# Reading a nanobody interface, swap by swap

The starting design is a 119-residue nanobody that sits against the strands of a WYL domain-containing protein from unclassified Candidatus Micrarchaeota, touching it with all three CDR loops.

Target sequence: MLSTRKKVERALAEGVLIDITYESAKRVVTERGVLPECVWEEDGREYCLGFCTLRNAERTFRLDRIKEISH

Starting nanobody: QVQLVESGGGLVQPGGSLRLSCAASGSISSFNIVGWYRQAPGEQRESVASMIRSGIKAYADSVKGRFTISRDNAKNTVALQMNSLKPEDTAVYYCHAAEVIGNKRYEYWGQGTQVTVSS

A model of the two together, with the target as the first chain:
């Protein structure tokens, strides 16, 4: 079973959009498409920068706030 | 250490145009995102335009249709073409870039260039 990080890295390598269910810091749950650009770790947390179809702009997502992810 | 240096700012009349340029000391092809921010006195710095490595661009609503971001990997530069300038575009404009190396994110900012649109 692939971790969230591995699923995002696979989509990044393939250049494909992923659909995520994301819970913000304010506990608002949304669904959005993300085209990943890069993934990194900072202070024990993992992040993804990607183009967000809901915002029509780039956004940084915390991987531990992704509730569901599909390709 | 990557350094970013902006140029092309100045004073222009409303309706005029300016082209900002940002020269990078490192290869810009390695940056995951490049862009331009601006900050007017008493306001927070805001994103104006950005481009991820794949070439997808994003713009603030206030500049859509008037500003165009581009990059030239051979010249190692990022540009912002600003047309139909308005007094509310008056601000210091900052070049911005970020990249991930070895699972760590690095962020770079220029010192800024002043754009003044006379009213």

Residues are numbered sequentially along each chain, without an antibody scheme. In CDR1, Asn32 hydrogen-bonds to target Glu37 and touches Cys38, while Ile33 meets target Leu49 and Glu58. In CDR2, Ser50 hydrogen-bonds to target Glu58 and Arg53 forms a salt bridge with target Glu37. In CDR3, Val100, Asn103 and Arg105 gather around target Trp40, and Asn103 also hydrogen-bonds to target Arg5 and Glu41.

Every structure here is modeled, and every binding verdict is a prediction drawn from it, with nothing measured. Each variant is made from the best design so far, called the parent sequence.

## V100W

Is V100W beneficial, detrimental or neutral? It is predicted to be strongly detrimental. Binder Val100 rests against target Cys38 and Trp40, and with tryptophan there the nanobody has no reliable placement. The large indole probably overfills a space suited to valine.

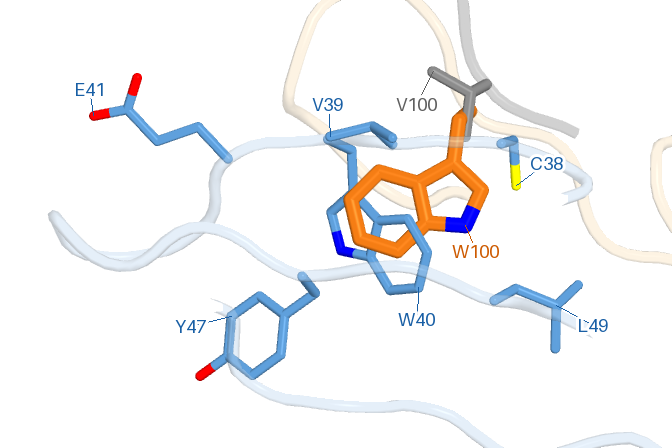
V100W is laid onto the parent's pose, with the old side chain gray, the new one orange, and target residues including Cys38 and Trp40 blue. These views use one predicted model apiece and draw its polar contacts as dashes; the text counts only contacts that most of the models share.

## A58F, K104R and Y106Q

After A58F, K104R and Y106Q, does binding go down? Yes, predicted binding falls sharply. In the parent, binder Ala58 touches target Ala57, Lys104 grazes target Trp40 and Glu41, and Tyr106 makes no lasting contact. The variant's position is uncertain, and no single swap can be blamed.

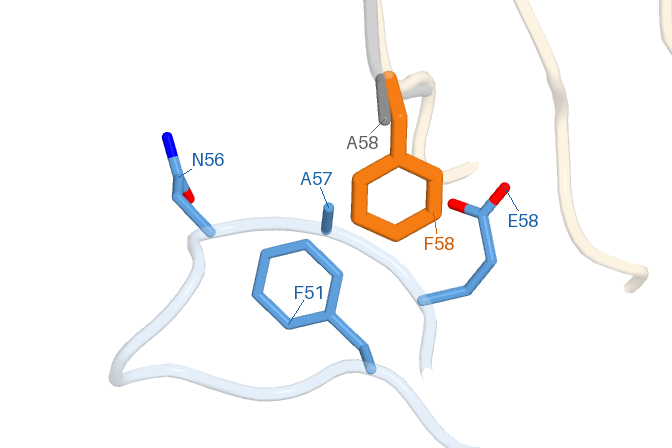
A58F is overlaid on the parent's pose beside target Phe51, Ala57 and Glu58.

## S54N, A58V and N103W

Is the variant with S54N, A58V and N103W a worse binder than the parent sequence? Yes, it is predicted to be far worse, and it finds no dependable pose. Binder Asn103 normally hydrogen-bonds to target Arg5 and Glu41. Tryptophan may be unable to stand in for that small amide, although the other swaps could also contribute.

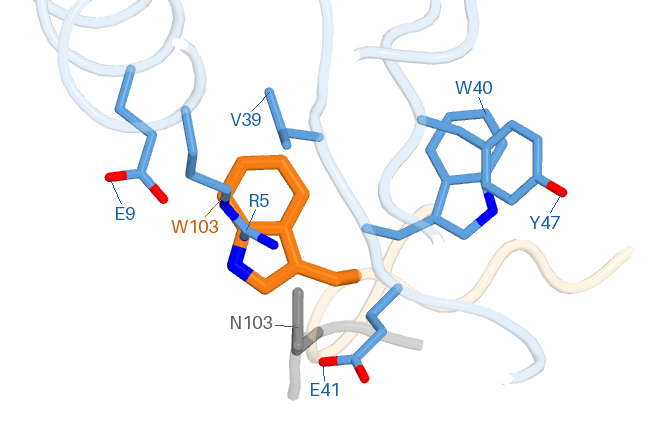
N103W is superimposed on the parent's pose near target Arg5, Trp40 and Glu41.

## I52L

Would you agree that I52L makes a better binder than the parent sequence? Yes, it is predicted to bind better, and it is carried forward. Binder Ile52 touches target Glu37, whereas leucine keeps that contact and also reaches target Leu49 and Phe51. The two side chains are the same size, but leucine branches farther from the backbone, which seems to suit this hydrophobic patch.

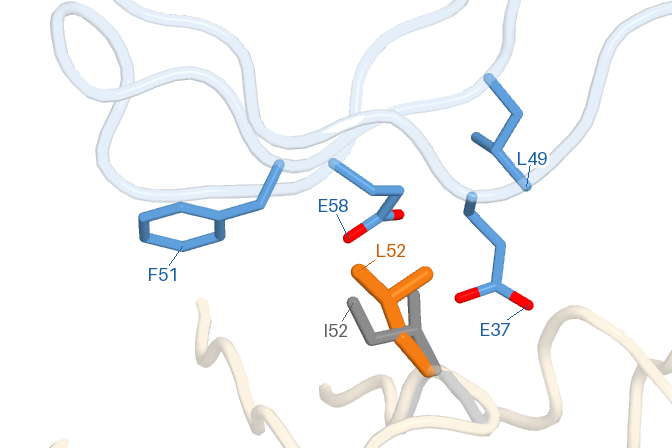
I52L is shown with target Glu37, Leu49, Phe51 and Glu58.

## S54L, I56G, A58N and G102N

How should the variant with S54L, I56G, A58N and G102N rank against the parent sequence? It comes out about level in predicted binding, so the parent stays. Binder Leu54 gains packing and a backbone hydrogen bond with target Glu37, while Gly56 gives up most of isoleucine's contact with target Phe51. Binder Asn58 still meets target Ala57, and Asn102 makes no regular contact. The gain and loss may cancel.

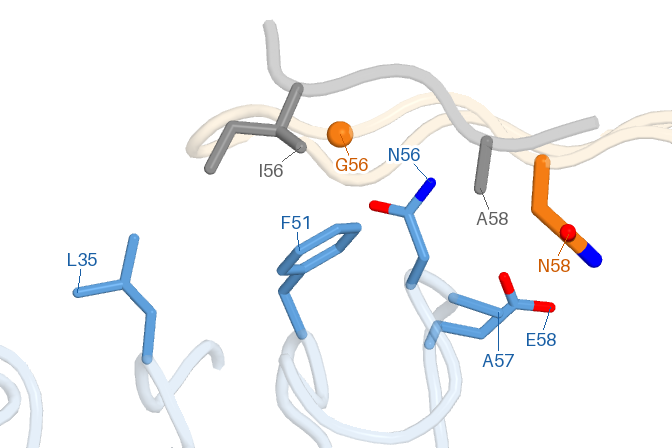
A58N and I56G appear beside target Phe51, Asn56 and Ala57.

## I33L, L52I and V100Y

What verdict would you give I33L, L52I and V100Y? Unfavorable: computed binding drops steeply, and the model cannot place the nanobody reliably. The variant undoes the helpful leucine at binder position 52 and again puts a large ring where Val100 meets target Cys38 and Trp40. Both are plausible causes, and the effect of I33L cannot be separated.

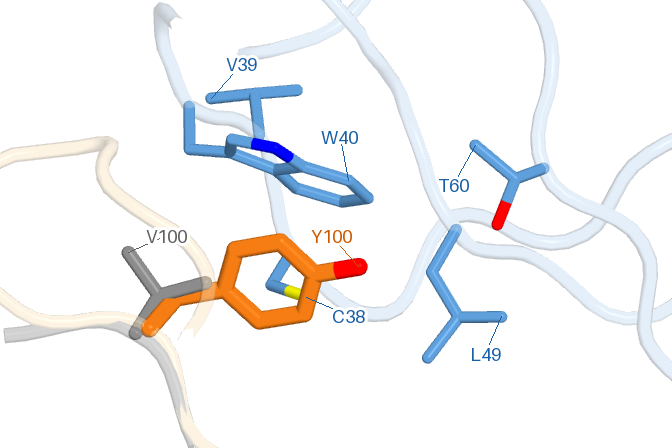
V100Y is laid onto the parent's pose near target Cys38, Trp40 and Leu49.

## L52G, S54N, G102N and N103G

Are L52G, S54N, G102N and N103G together beneficial, detrimental or neutral? They are heavily detrimental in the prediction, leaving no trustworthy pose. The glycines remove binder Leu52's side chain from target Leu49 and Phe51, and Asn103's from target Arg5 and Trp40. Lost contacts and looser loops may both matter.

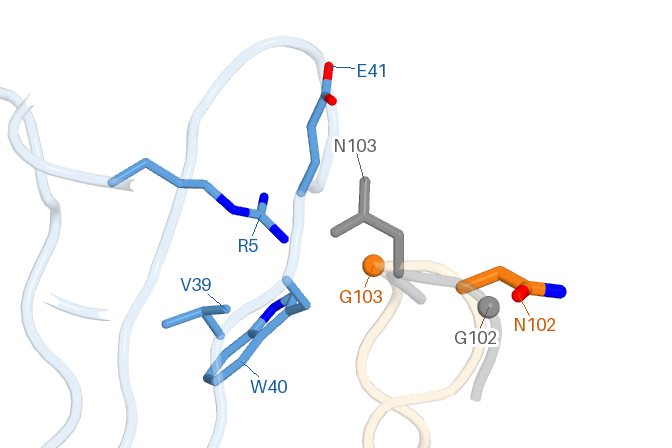
N103G and G102N are overlaid on the parent's pose by target Arg5, Trp40 and Glu41.

## N32Y

Does binding go down after N32Y? Yes, modeled binding goes down a long way. Binder Tyr32 keeps contact with target Cys38 and reaches Leu49, but loses asparagine's hydrogen bond and packing with target Glu37. Binder Ile33 also loses target Leu49, and new hydrogen bonds from Ser54 to target Glu37 do not compensate. A small polar side chain appears to fit better here.

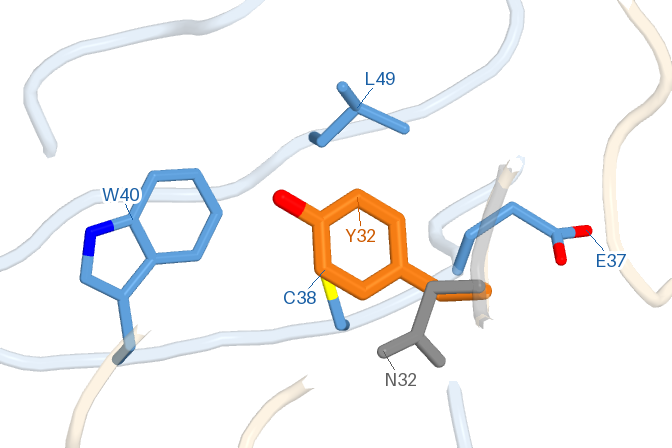
N32Y is shown among target Glu37, Cys38, Trp40 and Leu49.

## R105T

Is the R105T variant worse at binding than the parent sequence? Yes, it is expected to be much worse. Binder Arg105 lies against target Trp40, and with threonine the complex has no clear arrangement. Arginine's long chain and flat, charged tip generally suit aromatic rings, and threonine is probably too short to replace them.

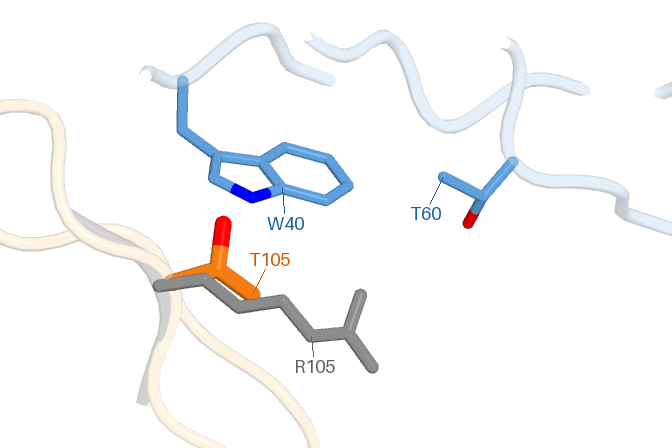
R105T is superimposed on the parent's pose beside target Trp40 and Thr60.

## S50R, L52D, N103P and R105M

Do you agree that S50R, L52D, N103P and R105M improve on the parent sequence? The prediction disagrees: binding is far worse, with no settled pose. All four binder positions normally touch the target. Aspartate brings charge toward target Leu49 and Phe51, and proline has no backbone NH to offer near target Glu41. Either could hurt, but neither is tested alone.

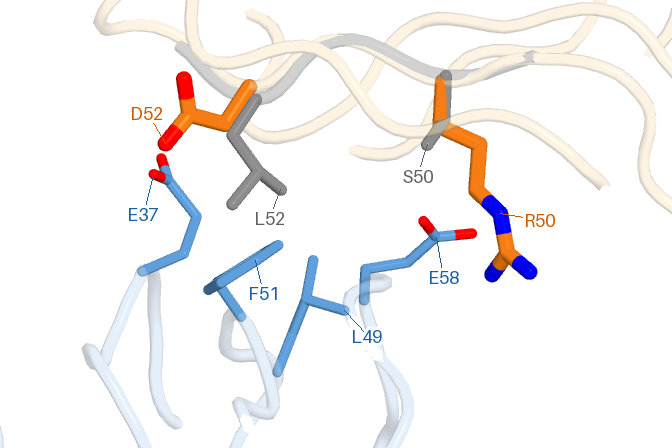
L52D and S50R are laid onto the parent's pose near target Leu49, Phe51 and Glu58.

## S50R, S54R and N103Y

Where does the variant with S50R, S54R and N103Y rank against the parent sequence? Its predicted binding ranks far below. Binder Arg50 trades serine's hydrogen bond for a salt bridge with target Glu58, and Arg54 gains one with target Glu37. Binder Tyr103 hydrogen-bonds to target Arg5 and Glu46 and keeps the backbone pairing with target Glu41, though asparagine's additional bond to that backbone goes. These attractive-looking contacts do not explain so large a loss.

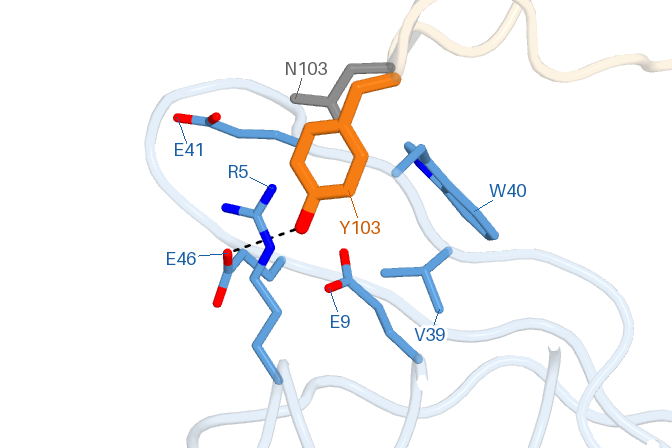
N103Y appears with target Arg5, Trp40, Glu41 and Glu46.

## S54I

What is the verdict on S54I? Neutral: predicted binding is about flat, and the swap is not kept. Binder Ser54 only brushes target Glu37, and isoleucine only brushes target Leu35 and Glu37. This position seems to lie at the rim, where neither side chain contributes much.

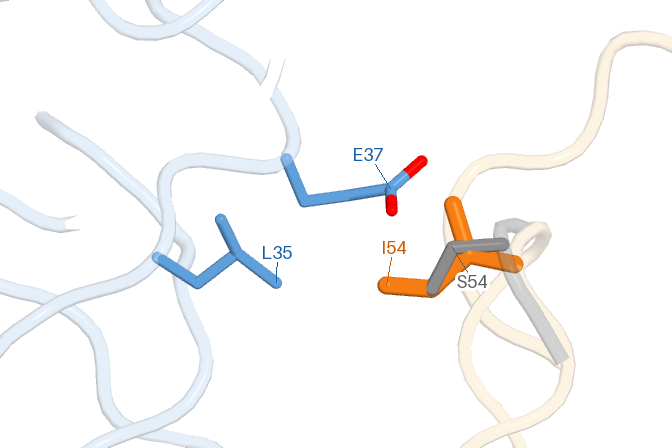
S54I is shown next to target Leu35 and Glu37.

## A58F, N103G and R105L

Would you call A58F, N103G and R105L beneficial, detrimental or neutral? The set is predicted to be severely detrimental, and its pose is unreliable. It replaces binder Asn103 and Arg105, both in contact with target Trp40, and adds bulk beside target Ala57. Weakening the CDR3 contacts is a reasonable but unproven explanation.

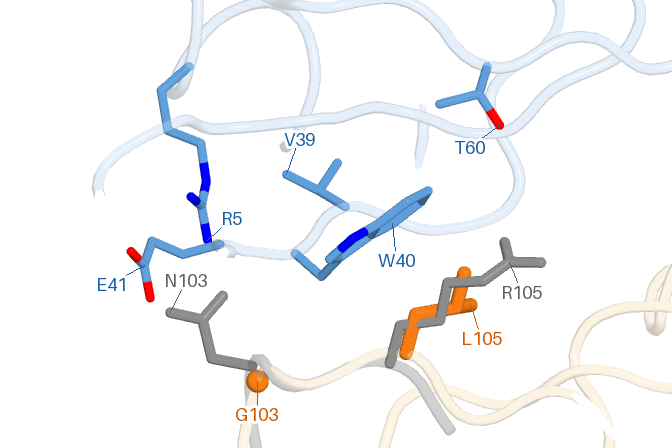
N103G and R105L are shown with target Arg5, Trp40 and Glu41.

## A58F, R105L and Y106E

With A58F, R105L and Y106E, does binding fall? Yes, computed binding falls greatly. Binder Phe58 keeps target Ala57 and adds Glu58, Leu105 still meets target Trp40, and position 106 remains out of steady contact. Elsewhere, binder Leu52 loses target Phe51, while Asn103 loses target Trp40 and a hydrogen bond to the target's Glu41 backbone. The swaps may shift the whole nanobody on its site.

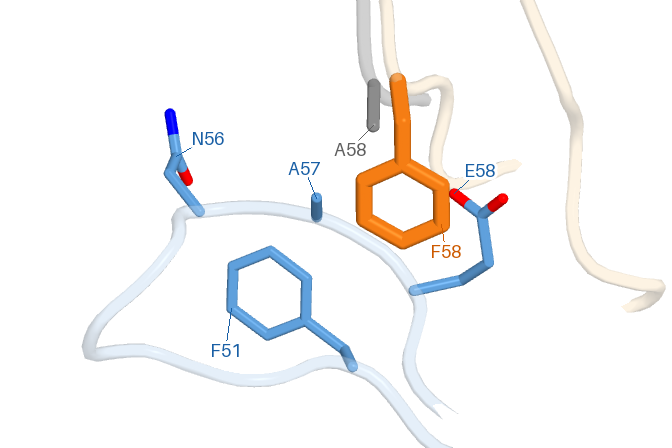
A58F appears alongside target Phe51, Ala57 and Glu58.

## S54Y

Does the S54Y variant bind less well than the parent sequence? Yes, it is predicted to be worse. Binder Tyr54 presses against target Glu37, which serine only skims. An aromatic ring might crowd that carboxylate or shield it from water, but the contacts alone do not account for the decline.

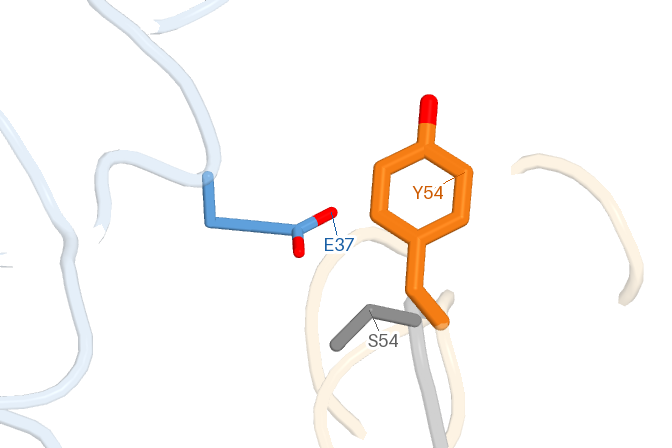
S54Y is shown beside target Glu37.

## L52Y, A58V and N103L

Is it fair to claim that L52Y, A58V and N103L make a better binder? No, modeled binding is far worse, and no convincing pose emerges. Leucine cannot reproduce the side-chain hydrogen bonding of binder Asn103, and tyrosine may be too large for Leu52's place on target Leu49 and Phe51.

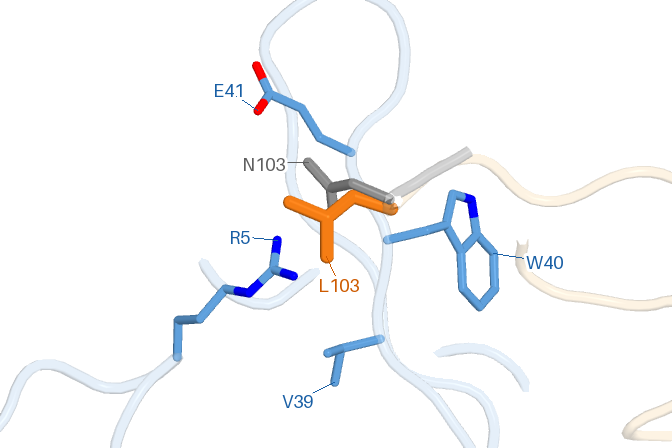
N103L is overlaid on the parent's pose near target Arg5, Trp40 and Glu41.

## I33L, I56L, K57A and A58S

How does the variant with I33L, I56L, K57A and A58S rank against the parent sequence? It ranks above it in predicted binding, and all four swaps are carried forward. Binder Leu33 keeps target Leu49 and Glu58, and Leu56 keeps target Phe51. Binder Ala57 lightly touches target Phe51 and Asn56, where lysine has no lasting contact. Binder Ser58 retains target Ala57 and adds a hydrogen bond to the backbone of target Glu58. That small hydroxyl may help, but the credit belongs to the group.

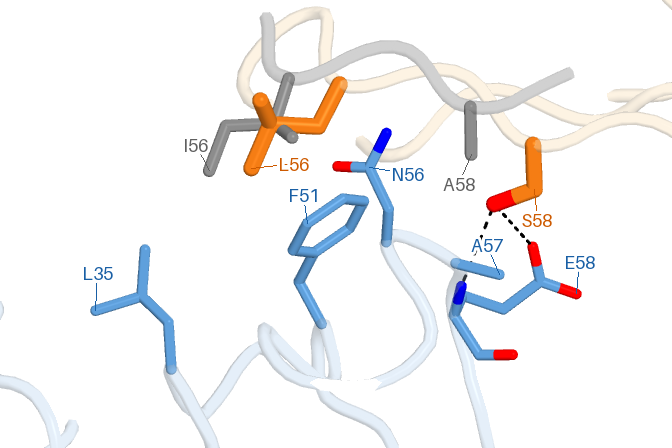
A58S and I56L are shown with target Phe51, Ala57 and Glu58.

## F31L, G102N and E107D

What verdict fits F31L, G102N and E107D? Favorable: predicted binding goes up, and this variant becomes the parent sequence. None of these binder positions holds a stable contact with the target before or after, so the contacts do not explain the gain. An indirect effect on loop shape is possible.

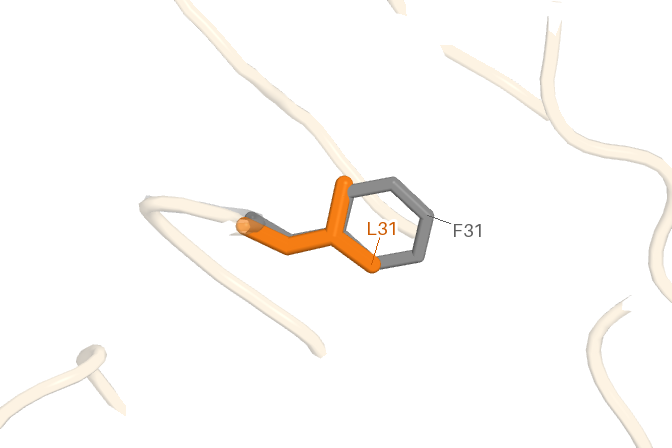
F31L is shown with no target residue close enough to draw.

## N32I, L33S, L52Y and L56V

Is the combination of N32I, L33S, L52Y and L56V beneficial, detrimental or neutral? It is predicted to be highly detrimental. Binder Ile32 loses the hydrogen bond to target Glu37, and Ser33 gives up target Leu49 and Glu58. Neither Tyr52 nor Val56 keeps target Phe51. Binder Arg53's salt bridge, Ser50's hydrogen bond and Ser58's contact with target Ala57 also disappear, suggesting that the polar contacts depend on the fit around them.

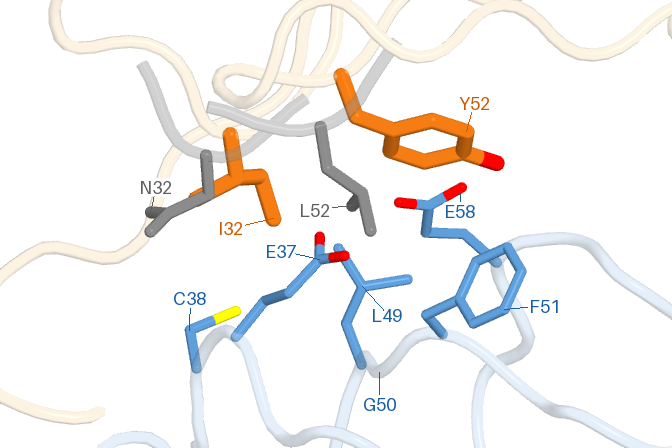
L52Y and N32I appear among target Glu37, Cys38, Leu49 and Phe51.

## What this target wants from a binder

The best design overall carries F31L, I33L, I52L, I56L, K57A, A58S, G102N and E107D. It is predicted to bind far better than the start, and its interface is modeled with confidence.

Final nanobody: QVQLVESGGGLVQPGGSLRLSCAASGSISSLNLVGWYRQAPGEQRESVASMLRSGLASYADSVKGRFTISRDNAKNTVALQMNSLKPEDTAVYYCHAAEVINNKRYDYWGQGTQVTVSS

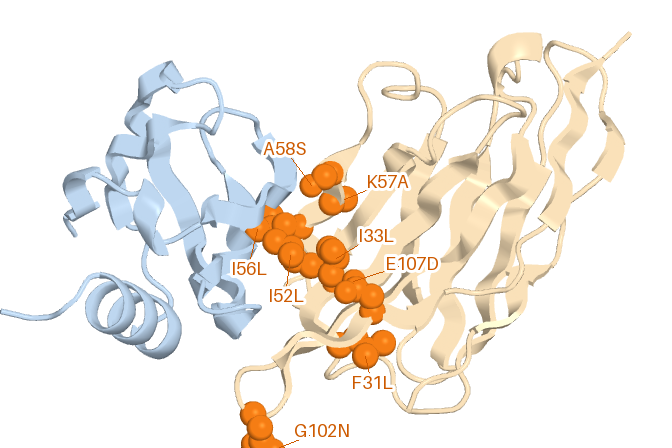
The final complex is shown with the target pale blue, the binder pale orange, and side chains that differ from the start as orange spheres.

The predictions favor medium-sized aliphatic side chains at binder positions 33, 52 and 56, covering target Leu49 and Phe51. Leucine at 52 is the only gain isolated by a single swap. Around this patch they favor well-placed polar partners: binder Asn32 and Arg53 for target Glu37, and the small hydroxyls of Ser50 and Ser58 for target Glu58.

In CDR3, they favor compact Val100 and long Arg105 against target Trp40, with Asn103 bonding to target Arg5 and Glu41. Every variant replacing Asn103 is predicted to be far worse, although each also carries other swaps.

The predictions argue against aromatic bulk at binder positions 32, 54 and 100 and, less directly, at 52 and 58. They also argue against shortening Arg105. New contacts alone do not ensure better predicted binding, so judge each swap by what it preserves as well as by what it adds.